A nanobody against a bacterial VOC domain-containing protein

The surface this nanobody covers on its target, a bacterial VOC domain-containing protein, is formed by two helical stretches and the loops beside them. One stretch mixes acidic side chains with hydrophobic ones. The other carries an arginine and runs through several small residues into a loop.

Target sequence: MKISHVAIWTRDLEVMRDFYCTYFHGMANEKYVNERKGFESYFLRLDGETSIELMRRVDITGVPAAGATGYAHIAFDAGSKEAVDNMTARLAASGLTHIDGPRTTGDGYYESVFLDPEGNMIEITC

Starting nanobody: DVQLQESGGGLVQAGGSLRLSCAASGSVSRFFVMGWWRQAPGKEREFVARIINQRLIKLADSVKGRFTISIDSAENTLALQMNRLKPEDTAVYYCFASSSGDYWGQGTQVTVSS

Backbone model:
């Protein structure tokens, strides 16, 4: 059993596509549009097999409540400490919210933690 | 390849206004992110404002309500309108841009006198 993809609701689909394409080697397919449902999506391939699905629908206007249960973050394997440090510098200089790191965690990962443009938690790790 | 050049800095009295501009070699629309950072003497460079895809804006809390960031399509520049300036806004202001790579300008001095 492998994870095929993970999906993210977005408020600005194009900003989010361009974010993951710019910093995470995302390669987007052609936009899917279902006008009847007011739905649009992209699938982004990264360097591995798992894809990210970015979705927008006209009725999705809320934001996640702080402290709610559910999916917490997506962790991206950068492959090396140098790559984690480089990505950390790029995201920070771009004004993305930096939450923590880079540092070695208690379970031995070297990681840095950010929010994406819409406040979803992402980890850059190796 | 990418050159960023700031302009519009200078000396201004507290309460006054300045407009900074940043010109890039080529079109400003080529960048995913453009923004402004500043560095006061003896301090670390700090975030001021950025704009993503020419529309998604973030401002530092210390400048919200006073500063406005925008893309000027007619002039092909990134702009920072700074109103109600305070002495603590005194710094060198740097233009930043990101796409496949990251680029910084040389900086422009803003001095706010009391």
């Amino acid at each position: 059993m492998k994870i095929s993809h993970v999906a993210i609701w977005t408020r600005d689909l194009e900003v989010m596509r361009d974010f993951y394409c710019t910093y995470f080697h995302g390669m987007a397919n052609e936009k899917y549009v279902n006008e009847r449902k007011g739905f649009e999506s992209y699938f982004l391939r990264l360097d591995g097999e798992t894809s990210i699905e970015l979705m927008r629908r006209v009725d999705i206007t809320g934001v996640p409540a702080a402290g709610a249960t559910g999916y917490a973050h997506i962790a991206f394997d950068a492959g090396s400490k140098e790559a984690v440090d480089n990505m950390t510098a790029r995201l920070a200089a771009s004004g993305l919210t930096h939450i923590d790191g880079p540092r070695t965690t208690g379970d031995g990962y070297y990681e840095s933690v950010f929010l994406d443009p819409e406040g979803n938690m992402i980890e850059i790790t190796c | 390849d990418v050159q960023l050049q700031e302009s519009g800095g200078g000396l201004v009295q507290a309460g006054g206004s300045l407009r900074l501009s940043c010109a890039a070699s080529g079109s400003v629309s080529r960048f995913f992110v453009m923004g402004w950072w500043r560095q006061a003497p003896g301090k670390e460079r700090e975030f001021v404002a950025r704009i993503i895809n020419q529309r998604l804006i973030k401002l530092a809390d210390s400048v919200k309500g006073r500063f406005t960031i925008s893309i000027d399509s007619a002039e092909n520049t990134l702009a920072l309108q700074m109103n109600r300036l305070k002495p603590e806004d005194t710094a060198v202001y740097y233009c930043f841009a990101s796409s496949s790579g990251d680029y910084w300008g040389q900086g422009t001095q803003v001095t706010v006198s009391s």

All structures and binding effects described here come from computation and have yet to be confirmed by experiment. Numbering is sequential along each chain and follows no antibody scheme. Each step makes one or more swaps in the reference, the best design so far, which at first is the starting nanobody.

The first step is Asn53Ser in the binder's CDR2, where the asparagine rests against target Val15 and Asp18 and hydrogen-bonds to the latter. The swap leaves predicted binding about as it is, and the reference stays. Serine hardly reaches either residue, and binder Ile52 and Leu56 lose contact with target Val15. The neutral hydrogen bond seems to be worth little, perhaps because water serves the aspartate equally well.

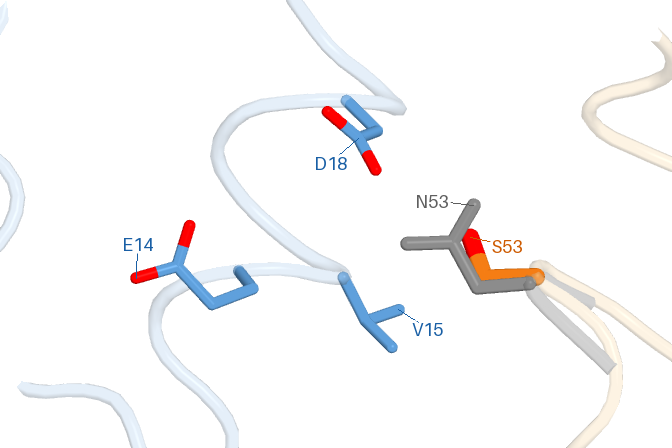
Asn53Ser near target Glu14, Val15 and Asp18, with the old side chain in gray, the new one in orange and the target's residues in blue. Dashes in these pictures mark polar contacts in a single prediction; the text goes by what most predictions agree on, which may be fewer bonds.

Next, Lys58Tyr is examined. This CDR2 lysine donates hydrogen bonds to the backbone of target Gly95 and to target Thr97. Predicted binding is greatly diminished, and the swap is dropped. The variant cannot be placed reliably on the target. A rigid aromatic ring is probably a poor substitute for a flexible chain that brings an ammonium group to the oxygens of this loop.

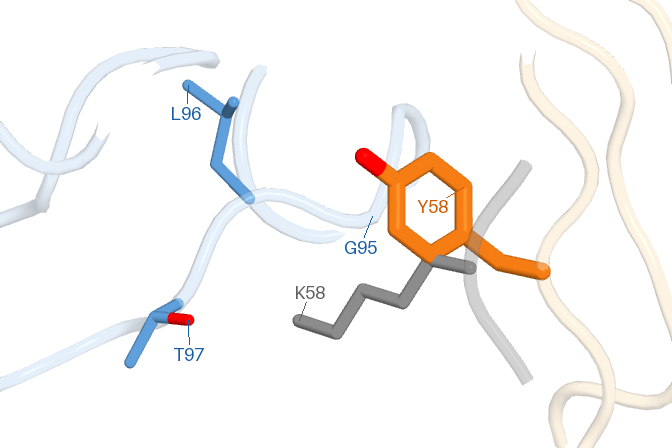
Lys58Tyr beside target Gly95, Leu96 and Thr97.

Arg55Phe replaces a CDR2 arginine that forms a salt bridge with target Asp12. Relative to the reference, it greatly weakens the modelled association and is not kept. No dependable binding geometry emerges. Phenylalanine cannot pair with a carboxylate, so the lost charge is a likely cause, and the bulk of the ring may add to it.

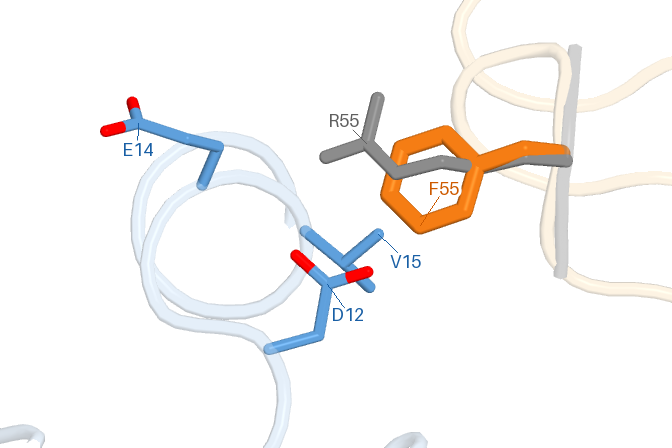
Arg55Phe, laid onto the reference's pose, with target Asp12, Glu14 and Val15.

The binder is then changed by Phe32Tyr+Arg50Pro+Lys58Phe. Its Phe32, in CDR1, lies against target Asp18, Phe19, Thr22 and Tyr23. Its Arg50 only grazes target Ser94 and Gly95, and its Lys58 bonds to target Gly95 and Thr97. What follows is a severe predicted impairment, and the reference stands. The arrangement of the complex becomes uncertain. Phenylalanine cannot make the lysine's hydrogen bonds, and proline may distort the strand, but the blame cannot be divided among the swaps.

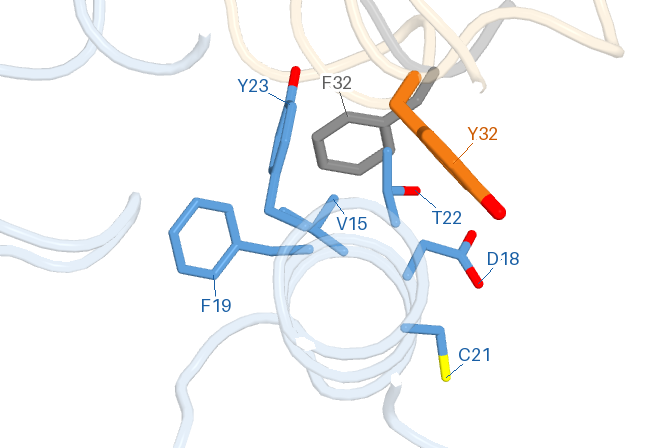
Phe32Tyr, laid onto the reference's pose, with target Val15, Asp18, Phe19, Cys21, Thr22 and Tyr23.

Arg50Glu reverses the charge of the CDR2 residue that skims target Ser94 and Gly95. It leaves the nanobody a much weaker predicted binder, with no trustworthy placement, and is discarded. Such faint contacts do not explain so large a loss. The arginine may support neighbouring binder residues, or a negative charge may be unwelcome near the target's backbone carbonyls.

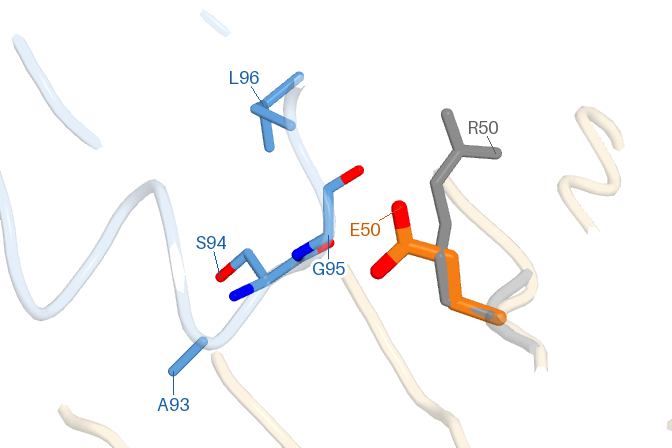
Arg50Glu, laid onto the reference's pose, with target Ala93, Ser94, Gly95 and Leu96.

Lys58Asn puts a short amide in place of the lysine that bonds to target Gly95 and Thr97. All told, the variant is computed to bind far more weakly, and the reference is unchanged. Its position on the target is unresolved. Asparagine can donate hydrogen bonds, so polarity alone appears insufficient here, and the lysine's reach, its charge or both probably matter.

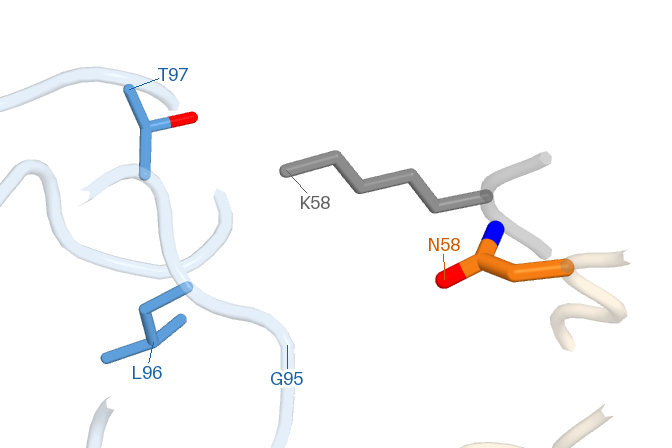
Lys58Asn beside target Gly95, Leu96 and Thr97.

Asn53Lys returns to the asparagine that touches target Val15 and hydrogen-bonds to target Asp18. This swap strengthens predicted binding, and the variant becomes the reference. The lysine keeps the contact with Val15 and forms a salt bridge with Asp18. Its build plausibly suits this helix, with a hydrocarbon stem to lie along the valine and a charged tip to meet the acid.

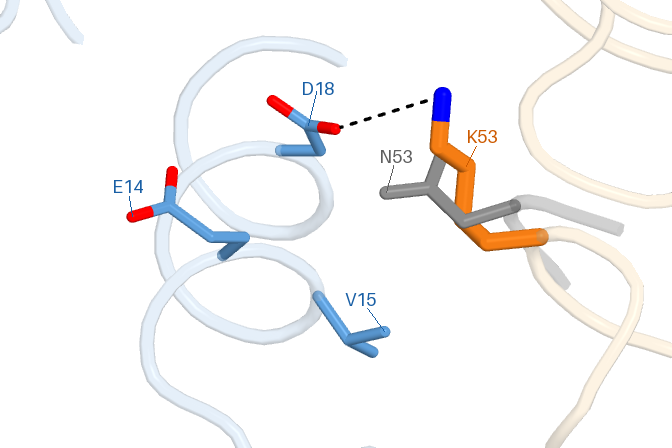
Asn53Lys with target Glu14, Val15 and Asp18.

The following step examines Phe32Leu+Ile52Leu+Arg55Leu. In the new reference, binder Phe32 contacts target Asp18, Phe19 and Tyr23, binder Ile52 sits on target Pro117, and binder Arg55 pairs with target Asp12. Modelled binding is sharply diminished, and none of the swaps is kept. Binder Leu32 retains the old contacts and adds target Thr22, binder Leu52 reaches target Val15 as well as Pro117, and binder Lys53 gains target Glu14. Binder Leu55, however, only brushes target Asp12 and Val15. The broken salt bridge is a reasonable suspect, although this step does not isolate it. Touching more of the target does not by itself improve a design.

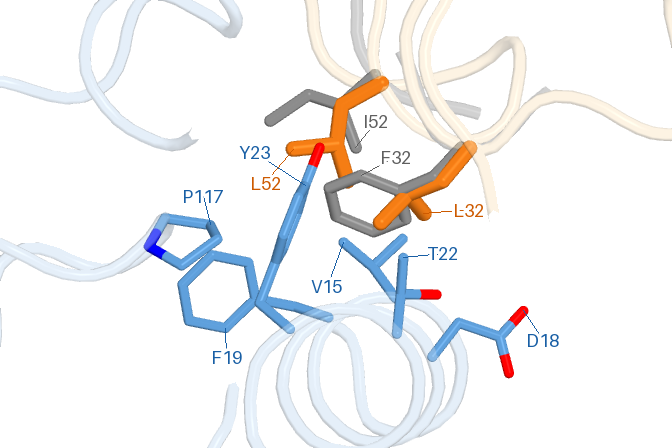
Phe32Leu and Ile52Leu with target Val15, Asp18, Phe19, Thr22, Tyr23 and Pro117.

Asp102Gln alters a CDR3 aspartate that lies against target Arg90 and forms a salt bridge with it. Relative to the reference, the swap weakens the predicted association and is set aside. Glutamine still touches the arginine and hydrogen-bonds to its backbone, but the ion pair is gone, as is the bond from binder Ser98 to the same arginine. A neutral hydrogen bond apparently does not repay these losses.

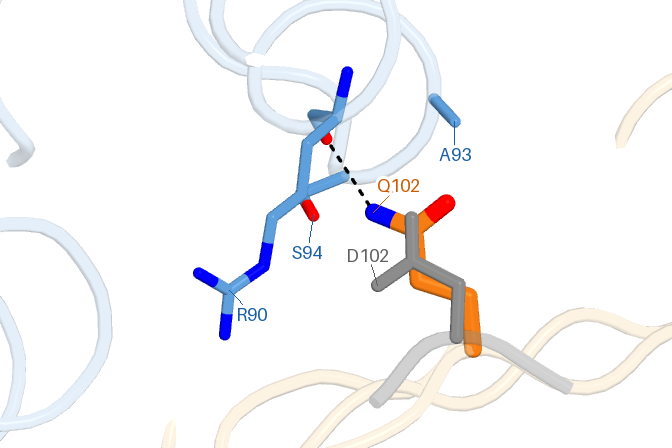
Asp102Gln with target Arg90, Ala93 and Ser94.

The binder is next changed by Arg50Lys+Leu56Lys+Ser100Met. Its Arg50 is in marginal contact with target Ser94 and Gly95, its Leu56 leans on target Val15, and its Ser100 just reaches target Arg90. A large impairment of computed binding follows, so the reference holds. No clear bound structure is available to interpret. A charge beside the valine could be costly, as could the loss of the arginine at binder position 50, but the effects cannot be separated.

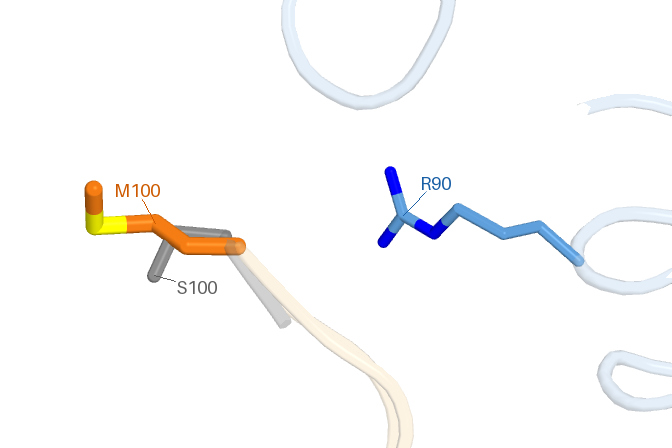
Ser100Met, laid onto the reference's pose, beside target Arg90.

Leu56Met exchanges the CDR2 leucine that rests on target Val15 for an unbranched nonpolar residue. It leaves the nanobody a stronger predicted binder and joins Lys53 in the reference. Methionine keeps the contact with Val15 and extends to target Pro117. The longer, more flexible chain probably fills the hydrophobic space between them better.

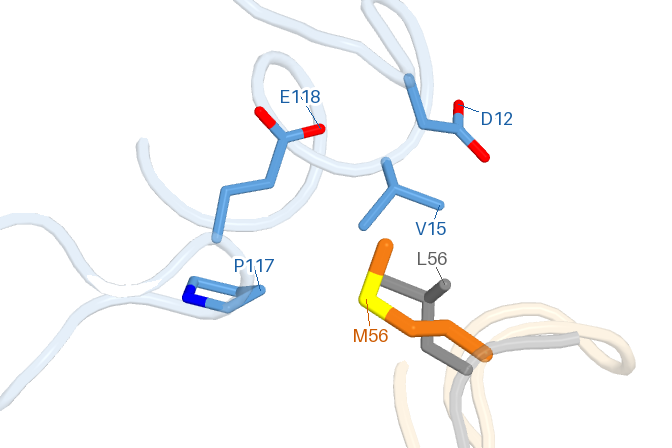
Leu56Met with target Asp12, Val15, Pro117 and Glu118.

Lys53Ser shortens the lysine that now lies along target Val15 and Asp18 and pairs with the aspartate's charge. Overall, the variant is expected to bind more weakly, and the lysine stays. Serine scarcely meets either residue, and binder Ile52 loses contact with target Val15. Serine matched asparagine earlier but falls short of lysine, which suggests that the salt bridge is what gives this position its value.

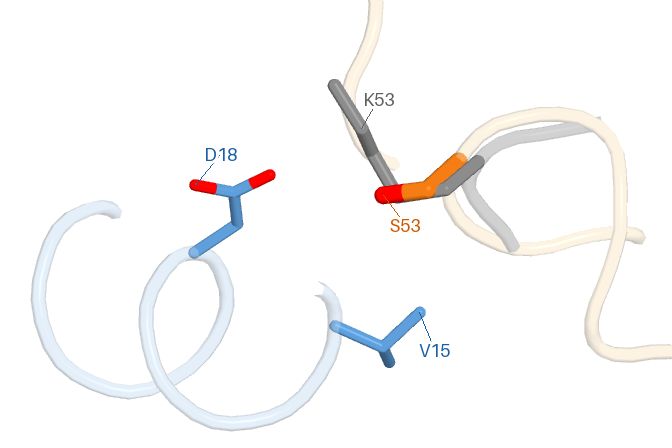
Lys53Ser with target Val15 and Asp18.

Lys58Thr places a small, branched alcohol where the lysine hydrogen-bonds to target Gly95 and Thr97. The swap greatly weakens predicted binding and is not carried forward. The variant has no well-defined position on the target. Like tyrosine and asparagine, threonine offers a donor but lacks a long, flexible arm with a positive tip, which this site appears to need.

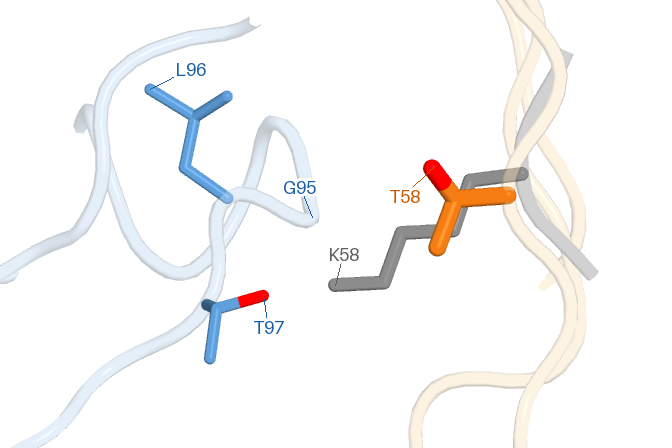
Lys58Thr beside target Gly95, Leu96 and Thr97.

Arg55Lys is examined at the binder's salt bridge to target Asp12. Computed binding is essentially unaffected, and the reference keeps its arginine. Lysine forms the same bridge, although binder Ile52 slips away from target Val15. The positive charge seems to count for more than the group that carries it.

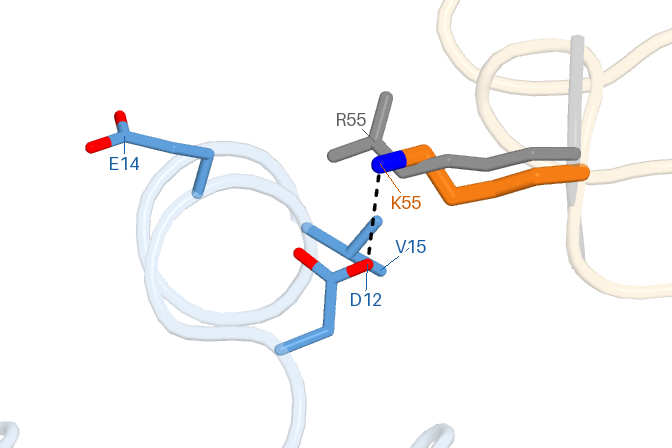
Arg55Lys with target Asp12, Glu14 and Val15.

Gln54Gly+Ser98Ala+Gly101Leu spans CDR2 and CDR3. Binder Gln54 has no lasting contact with the target, binder Ser98 hydrogen-bonds to target Tyr23 and Arg90, and binder Gly101 grazes that arginine. Relative to the reference, the combination strengthens the modelled association, and all three swaps are adopted. In the binder, Gly54 still makes no steady contact, Ala98 only skims target Tyr23, Arg90 and Ser94, and Leu101 remains at the fringe of Arg90. The backbone of binder Ser100 gains a hydrogen bond to target Arg90, while binder Lys53 lies less closely against target Asp18 but keeps its salt bridge. These contacts do not readily explain the gain. The loops may settle into more favorable shapes, but no single swap can be credited.

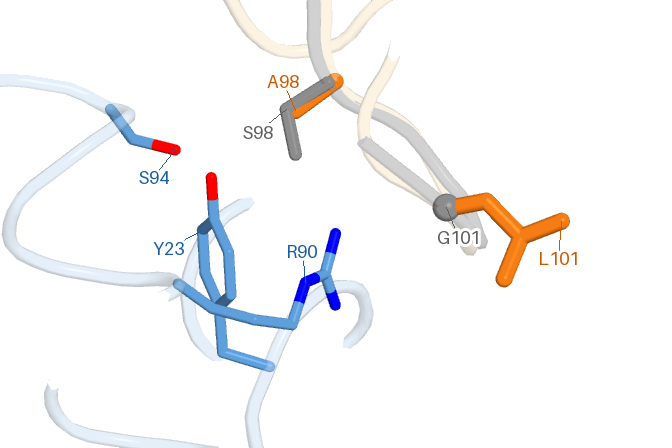
Ser98Ala and Gly101Leu with target Tyr23, Arg90 and Ser94.

Arg55Leu, this time alone, replaces the arginine paired with target Asp12. It leaves the nanobody a weaker predicted binder and is rejected. Leucine makes only glancing contact with target Asp12 and Val15, and binder Ile52 loses its hold on that valine. Since lysine is tolerated here while leucine and phenylalanine are not, the missing charge is the likeliest cause.

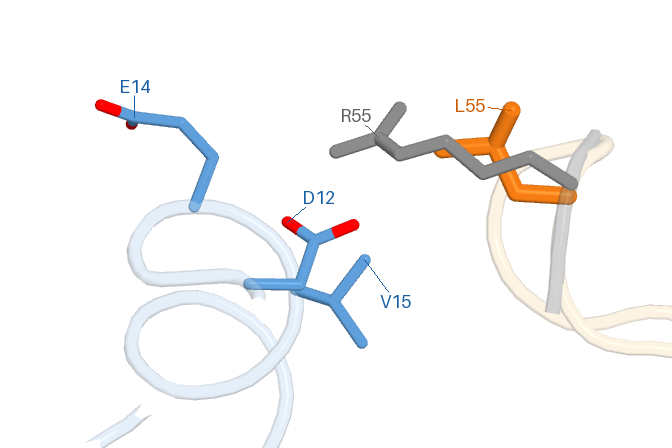
Arg55Leu with target Asp12, Glu14 and Val15.

The best design overall carries Asn53Lys+Gln54Gly+Leu56Met+Ser98Ala+Gly101Leu. It is predicted to bind far better than the starting nanobody, and its interface is modelled with confidence.

Final nanobody: DVQLQESGGGLVQAGGSLRLSCAASGSVSRFFVMGWWRQAPGKEREFVARIIKGRMIKLADSVKGRFTISIDSAENTLALQMNRLKPEDTAVYYCFAASSLDYWGQGTQVTVSS

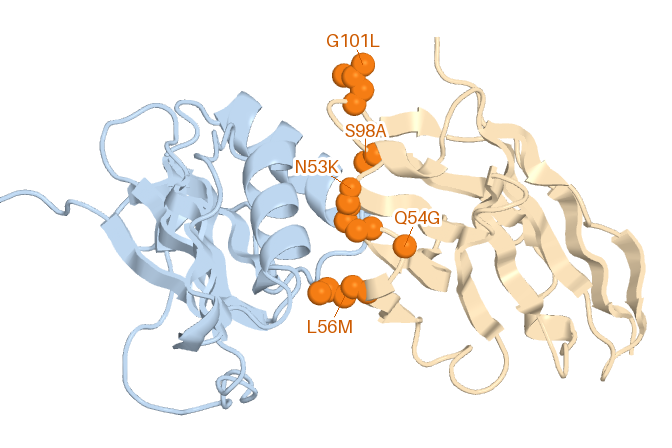
The whole final complex, with the target in pale blue, the binder in pale orange and the side chains that differ from the start as orange spheres.

The predictions favor a binder that answers this target's charges. They call for lysine at binder position 53 opposite target Asp18, arginine or lysine at 55 opposite target Asp12, and aspartate at 102 opposite target Arg90. Binder Lys58 is best left to bond with target Gly95 and Thr97, and binder Arg50 is worth keeping despite its slight contact.

Among nonpolar contacts, the predictions prefer methionine to leucine at binder position 56, where it joins binder Ile52 over target Val15 and Pro117. Binder Phe32 covers the helix around target Phe19 and Tyr23, though it is never changed alone. Binder Val33, Trp37, Phe47 and Phe96 cover target Ala92 to Gly95, and their tolerance for change is untested. Binder Gly54, Ala98 and Leu101 are supported only as a set. The changes to avoid, as far as the predictions go, are neutral residues at the salt bridges, an acid at binder position 50, and short polar or aromatic replacements for binder Lys58.